Biochemist: The target is a MerR family transcriptional regulator from Gammaproteobacteria: MQTAKLDEIITGILEEDERFSLGDLCRACCLPAEQLLEMVDEGIIEPLDYQQTTTAWQFAGNSVVRVRTVIRLQQDLGINLAGAALAVELLDEIKVLRGSLRRGEHDH

The starting nanobody, numbered sequentially along its chain, is: QVQLQESGGGLVQAGSSLRLACAATGSTSNILLIGWYRQAPGKQRGMVAIITFLGSLRYADSVKGRFTISRDNAKNTVYLQMNSLKPEDTATYYCHAAGPPPNLLSLEFDNYWGQGTQVTVSS

Structure prediction before any mutation:
């Protein structure tokens, strides 16, 4: 299985098909709700509809990956939450740029 | 680290049923999804069925209505119930699991594969 095709399948499921509550996210990441709410405040993860109560909030499945990345950044680099939020945004941009380079590499 | 072990393959007649099992061991709490792929000789490995940790399901069009994926969390085992088997379902079936990227700079999911189990459906 080519890695790019597999990544596309996984990404599609997590971004498009999965909806989970704040409680589901707490259980999946083994974190208290207070920490996840701080990440919402920082823009690291976003509920699909902010106007709902927090108990009705739903998150896309890729939120689990973003939360785990932030926790690893804080633990491994000792940076505060705002620094981790910036790092995740930069990692997102790197992923976009690397994707563009791979497509360009197939032009002979 | 996640290890996947498939079982339940075999030789059956068309129209029969089989149930595949995939037992997951190791650091399984981080698995985002787990499922089945298959590969017939000379063909590309293709998705068959996937279940996420929250229970969302996806099936290939060719198996919808005939195959059912399910999970037993107590046993860390995922099953593929294959009904109404056709000769076209003949393939090696591989269990697959995906976890989050393994380190800070990795941008790809952490993919785990089993060794495969053969399913052969005769006419």
């Amino acid at each position: 299985m080519q890695t790019a095709k597999l990544d596309e399948i996984i990404t599609g499921i997590l971004e498009e098909d999965e909806r989970f509550s704040l409680g589901d996210l707490c259980r999946a990441c083994c974190l208290p709700a207070e920490q996840l709410l701080e990440m919402v405040d920082e823009g690291i993860i976003e509920p699909l509809d902010y106007q709902q109560t927090t108990t009705a909030w739903q998150f896309a499945g890729n939120s689990v990956v973003r939360v785990r990345t932030v926790i690893r950044l804080q633990q491994d680099l000792g940076i505060n939450l705002a620094g981790a939020a910036l790092a995740v945004e930069l990692l997102d941009e790197i992923k976009v740029l690397r994707g563009s380079l791979r497509r360009g590499e197939h032009d002979h | 680290q996640v290890q996947l072990q498939e079982s339940g393959g075999g030789l059956v007649q068309a129209g029969s049923s089989l149930r595949l099992a995939c037992a997951a061991t190791g650091s399984t709490s981080n698995i985002l999804l787990i499922g089945w792929y298959r590969q017939a000789p000379g063909k590309q490995r293709g998705m068959v069925a996937i279940i996420t940790f929250l229970g969302s399901l996806r099936y290939a069009d060719s198996v919808k209505g005939r195959f059912t994926i399910s999970r037993d969390n107590a046993k860390n085992t995922v099953y593929l119930q294959m009904n109404s088997l056709k000769p076209e379902d003949t393939a090696t079936y591989y269990c697959h699991a995906a976890g989050p990227p393994p380190n800070l700079l990795s941008l790809e999911f952490d993919n785990y594969w089993g060794q495969g189990t053969q399913v052969t459906v005769s006419s």

Structural biologist: Every structure and outcome here is a prediction, with no measurements behind it.

Biochemist: Does the L54E variant show enhanced affinity over our baseline, the starting design?

Structural biologist: No, predicted affinity is greatly diminished. Leu54 in CDR2 rests against the target's Glu18, Phe20 and Asp24, whereas the variant has no reliable binding pose. Glutamate probably sacrifices nonpolar contact and repels the two acids.

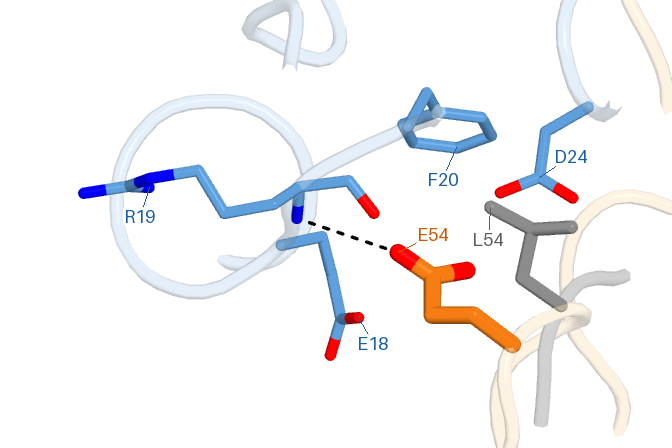
L54E beside target Glu18, Phe20 and Asp24, with the old side chain gray, the new one orange and target residues blue. These views use one predicted model apiece and draw its polar contacts as dashes; a bond that most other predictions lack is treated as absent in the text.

Biochemist: Are L54F, H96R, L105Y and E108K together an upgrade?

Structural biologist: No, they are a large predicted downgrade. Besides changing Leu54, they alter CDR3, where His96 touches target Leu6 and Glu108 pairs with target Arg102. No convincing complex emerges, and no single replacement can be blamed.

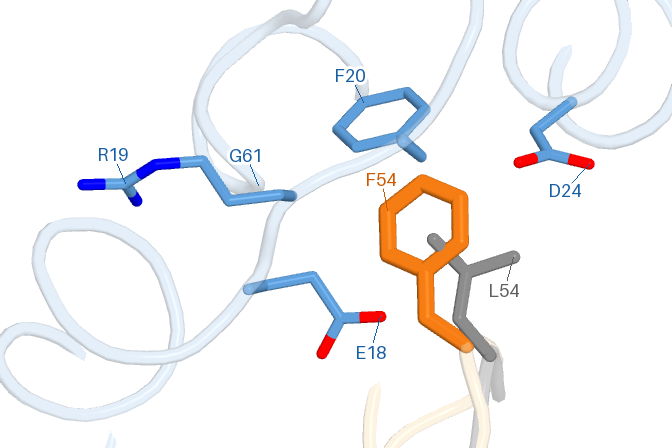
L54F overlaid on the earlier pose, near target Glu18, Phe20 and Asp24.

Biochemist: Do L32S, I50F, S56Y and L105Q cost us anything?

Structural biologist: Yes, much of the predicted binding is lost. In the baseline, Leu32 meets target Val64, Ile50 meets target Ile13, and Ser56 hydrogen-bonds to target Glu18. Two new rings might crowd CDR2, but the pose is too uncertain to tell.

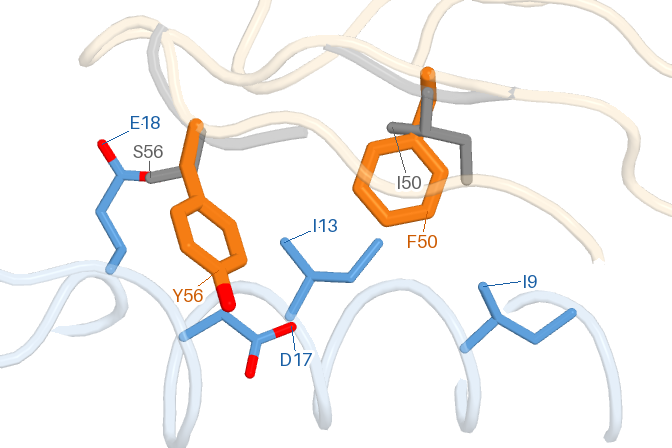
S56Y and I50F overlaid on the earlier pose, near target Ile13, Asp17 and Glu18.

Biochemist: Is L32G worth synthesizing for tighter binding?

Structural biologist: No, it is expected to bind far worse, and it finds no dependable pose. Glycine removes the CDR1 side chain lying against target Val64 and may also loosen the loop.

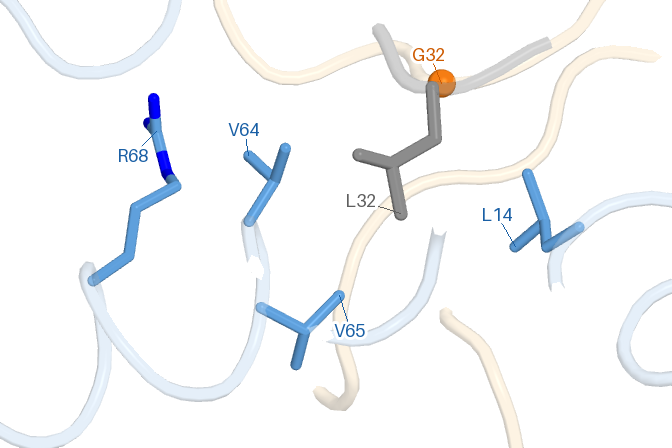
L32G near target Leu14, Val64 and Val65.

Biochemist: Imagine changing only S56N. How does affinity compare?

Structural biologist: It is predicted to be much higher, making this the baseline. In CDR2, asparagine keeps serine's hydrogen bond to target Glu18, and its longer amide also reaches the backbone of target Asp17. Binder Arg58 gains a salt bridge to target Glu16, though Asn30 loses its bond to target Arg68.

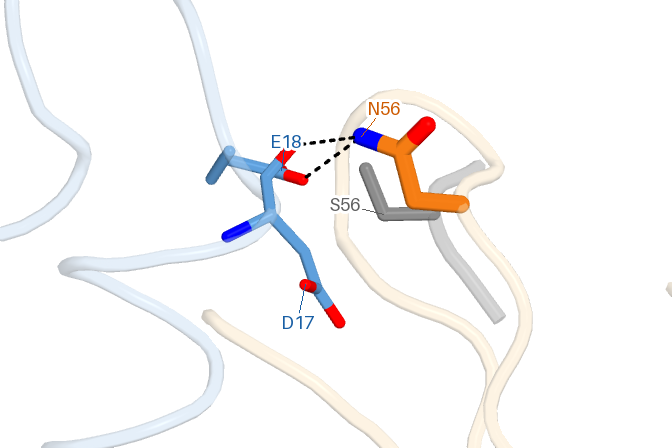
S56N beside target Asp17 and Glu18.

Biochemist: Do N56Q, R58H, L107I and F109I enhance affinity?

Structural biologist: No, modelled affinity is diminished. In CDR2, Gln56 loses asparagine's hydrogen bonds, and His58 lacks arginine's salt bridges to target Glu16 and Asp17. In CDR3, Ile107 changes partners and Ile109 loses contact with target Asp7. The polar losses plausibly contribute.

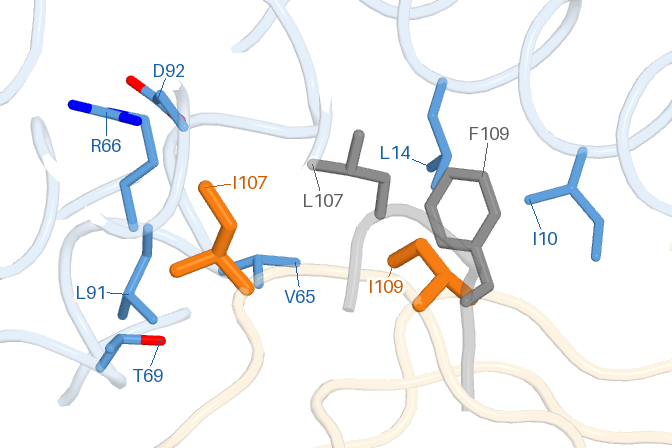
L107I and F109I near target Ile10, Leu14 and Leu91, with the old binder overlaid on the new pose.

Biochemist: Is P100L an upgrade?

Structural biologist: No, it is a computed downgrade. Pro100 in CDR3 leans on target Arg68, and leucine reaches the target's Val64 and Val65 as well. These contacts don't explain the decline.

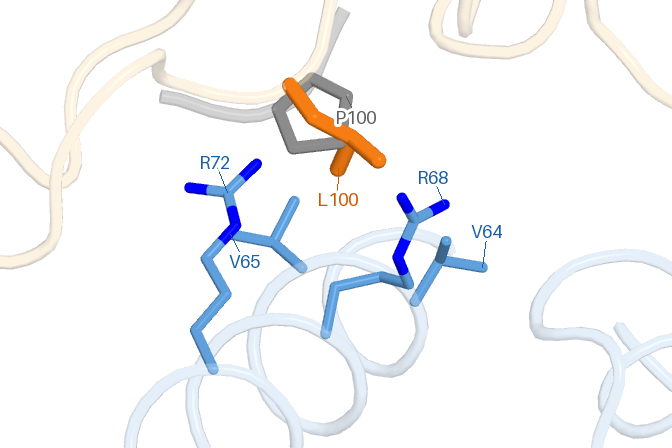
P100L near target Val64, Val65 and Arg68.

Biochemist: Is there a cost to F53I, L54F, N56S and N111H?

Structural biologist: Yes, a large loss of predicted binding. CDR2 positions 53 and 54 give up their backbone hydrogen bonds to target Glu18, and Ser56 no longer bonds to target Asp17. That may outweigh the new bond from His111, in CDR3, to target Asp7.

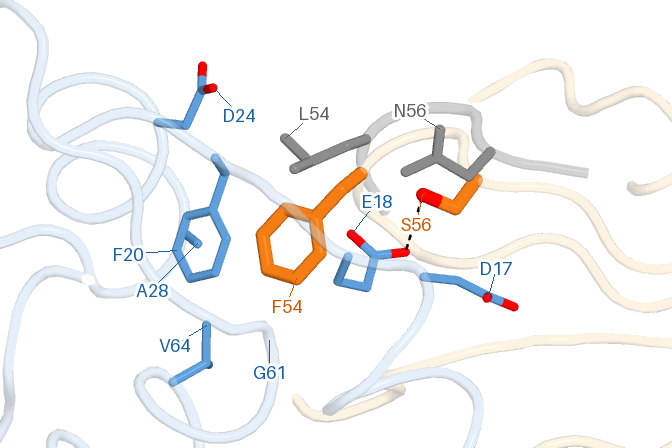
L54F and N56S near target Asp17, Glu18, Phe20 and Ala28.

Biochemist: Is a variant with L32M, L33E, F53T and N56K worth making?

Structural biologist: No, it is predicted to bind far worse, with no trustworthy pose. Leu33 in CDR1 sits against the target's Ile10 and Ile13, where a charge is probably unwelcome, although the other replacements may also hurt.

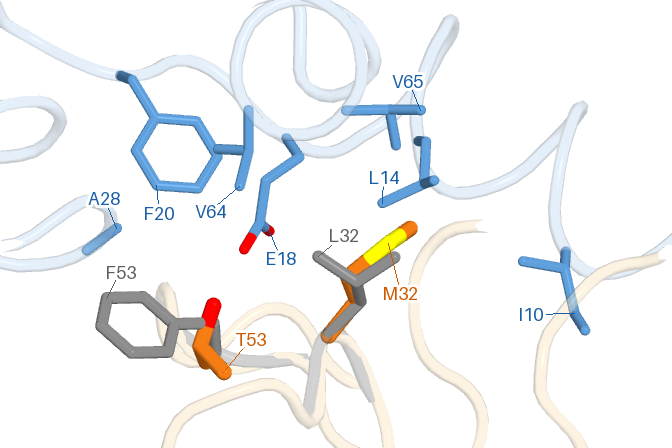
F53T and L32M overlaid on the earlier pose, near target Phe20, Ala28 and Val64.

Biochemist: How would affinity compare with S29A, P102A, L104F and F109M?

Structural biologist: It is roughly unchanged in the prediction, so the baseline stays. Ala102 keeps the bond to target Arg72, which uses the CDR3 backbone. Phe104 and Met109 touch less of the target, perhaps offset by binder Leu32 and Leu33 reaching target Leu14.

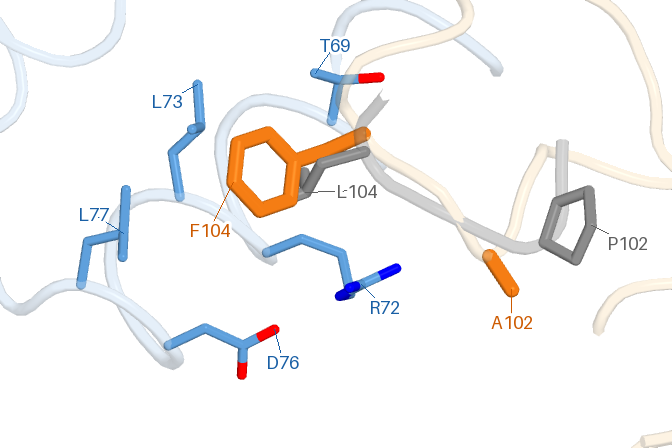
L104F and P102A near target Arg72, Leu73 and Asp76.

Biochemist: Does combining L33V, F53I, P100L and N111H enhance affinity?

Structural biologist: Yes, predicted affinity is enhanced, and all four enter the baseline. Val33 trades target Ile13 for Leu14, Ile53 trades target Phe20 for Val64, and Leu100 stays on target Arg68. His111 adds a hydrogen bond to target Asp7. Three of these replacements appear in earlier losing variants, so context seems to matter.

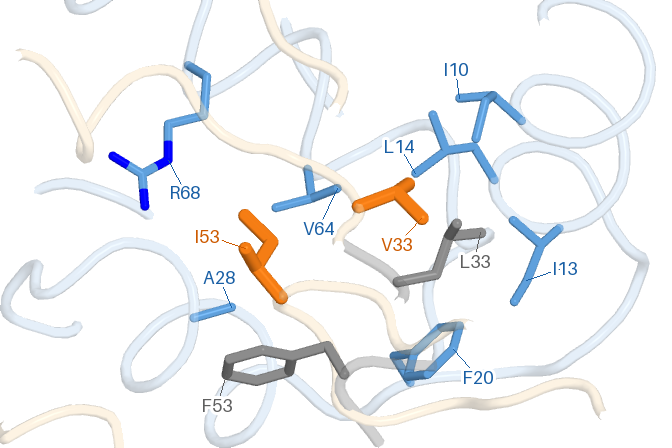
F53I and L33V near target Ile10, Leu14, Ala28 and Val64.

Biochemist: Are N56S, G99A, P102R and E108G an upgrade on that?

Structural biologist: Yes, a predicted upgrade, and all four carry forward. Asn56 has by now shifted to the backbone of target Ile13, and serine restores the bond to target Glu18. Ala99, Arg102 and Gly108 in CDR3 make little or no contact, but Leu100 picks up a backbone bond to target Arg72 as position 102 loses one. The loop may settle better.

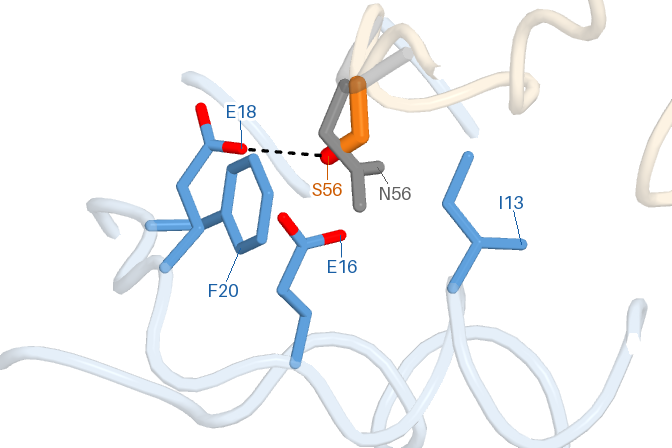
N56S near target Ile13, Glu18 and Phe20.

Biochemist: Does F109R cost us anything?

Structural biologist: No, modelled binding holds, though the baseline keeps phenylalanine. That CDR3 residue contacts the target's Asp7, Ile10 and Leu14. Arginine retains the Ile10 contact and hydrogen-bonds to target Thr11, which may compensate.

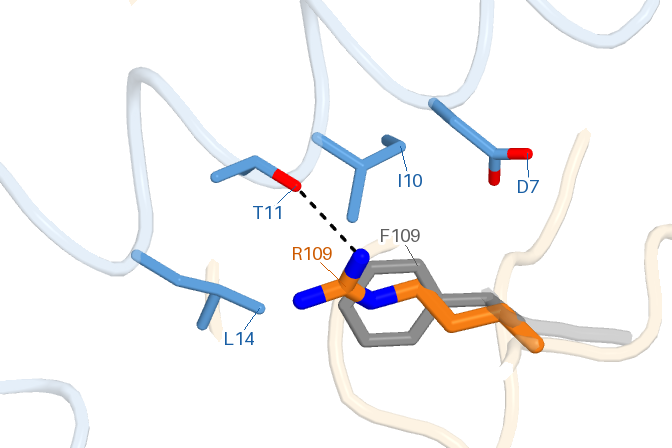
F109R near target Asp7, Ile10, Thr11 and Leu14.

Biochemist: Is L57W worth synthesizing?

Structural biologist: Probably not, since predicted binding looks unchanged. Either side chain at this CDR2 position only grazes target Ile13, so the extra bulk apparently adds little. Leucine stays.

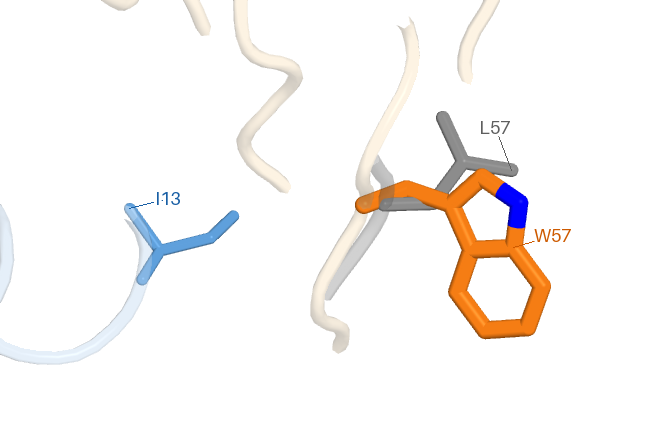
L57W beside target Ile13.

Biochemist: Imagine N30G, L54F, R58K and L100P together. Where does affinity land?

Structural biologist: Far below the baseline, by prediction. Phe54 loses leucine's contacts with target Leu25 and Gly61, Lys58 lacks the salt bridge to target Glu16, and Pro100 lets go of target Arg68 and Arg72. A new backbone bond from Gly30 to that same Arg68 seems insufficient to compensate.

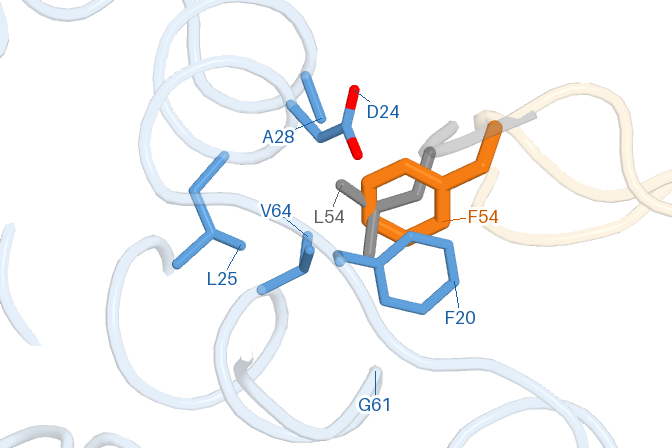
L54F near target Phe20, Leu25, Ala28 and Val64.

Biochemist: Do S29D, V33T, L100P and G108E enhance affinity?

Structural biologist: No, computed affinity drops sharply. Asp29 and Pro100 both lose hold of target Arg68. The more polar Thr33 keeps target Ile10 but loses Ile13 and Leu14, and Glu108 sits near target Asp7, where repulsion is likely.

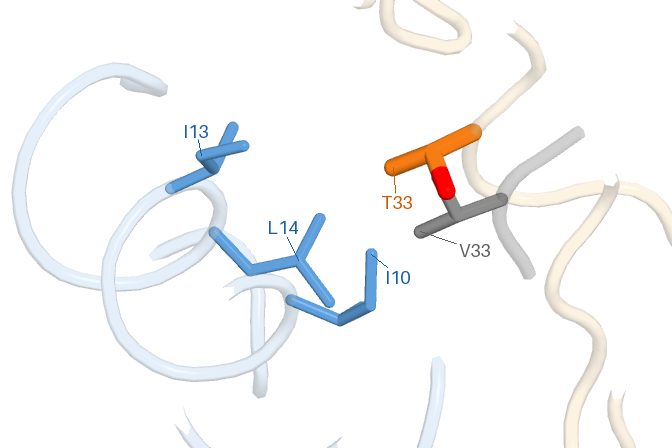
V33T beside target Ile10, Ile13 and Leu14.

Biochemist: Is L100F an upgrade?

Structural biologist: No, it is a predicted downgrade. The ring adds contacts with target Val65 and Thr69, but the backbone bond to target Arg72 disappears. Binder Val33 and Thr52 also leave target Ile13, suggesting that the bulk shifts the nanobody.

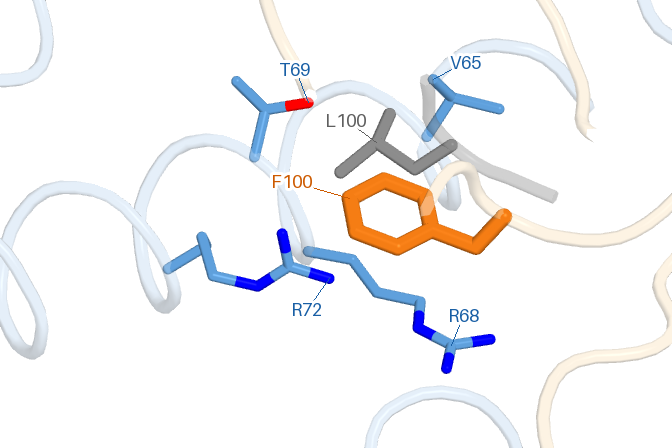
L100F near target Val65, Arg68, Thr69 and Arg72.

Biochemist: Which design comes out best overall?

Structural biologist: The one carrying L33V, F53I, G99A, P100L, P102R, E108G and N111H, with position 56 back at serine. It has a confidently modelled interface and is predicted to bind far better than the start: QVQLQESGGGLVQAGSSLRLACAATGSTSNILVIGWYRQAPGKQRGMVAIITILGSLRYADSVKGRFTISRDNAKNTVYLQMNSLKPEDTATYYCHAAALPRNLLSLGFDHYWGQGTQVTVSS

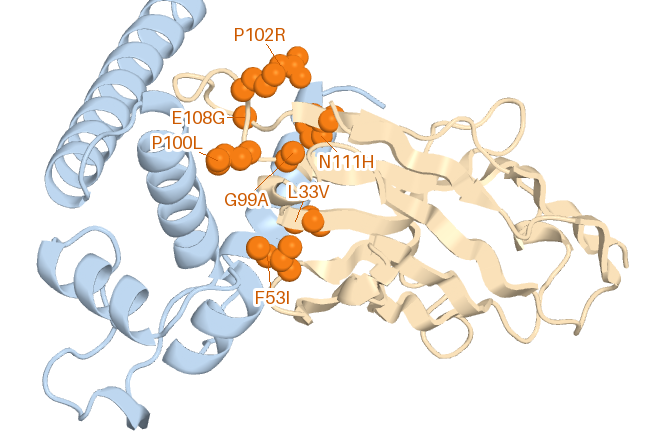
The final complex, with the target pale blue, the binder pale orange and side chains that differ from the start as orange spheres.

Biochemist: What does this target want from a binder?

Structural biologist: The predictions favor nonpolar cover for the target helix bearing Leu6, Ile10, Ile13 and Leu14, supplied by binder Val33, Tyr37, Ile50 and Phe109, though arginine is tolerated at 109. They favor aliphatic side chains at binder positions 53 and 54, against target Ala28 and Val64. In CDR3, Leu100 and Leu104 lie along target Arg72, although leucine at 100 is favored only alongside other replacements.

Polar partners meet the target's acids: Ser56 for Glu18, Arg58 for Glu16 and His111 for Asp7. Whether serine or asparagine suits position 56 appears to depend on the surrounding design.

The predictions argue against glutamate at binder position 54, glycine at 32 and phenylalanine at 100. Phenylalanine at 54, polar residues at 33 and replacing Arg58 also look unfavorable, but that evidence comes only from combined replacements.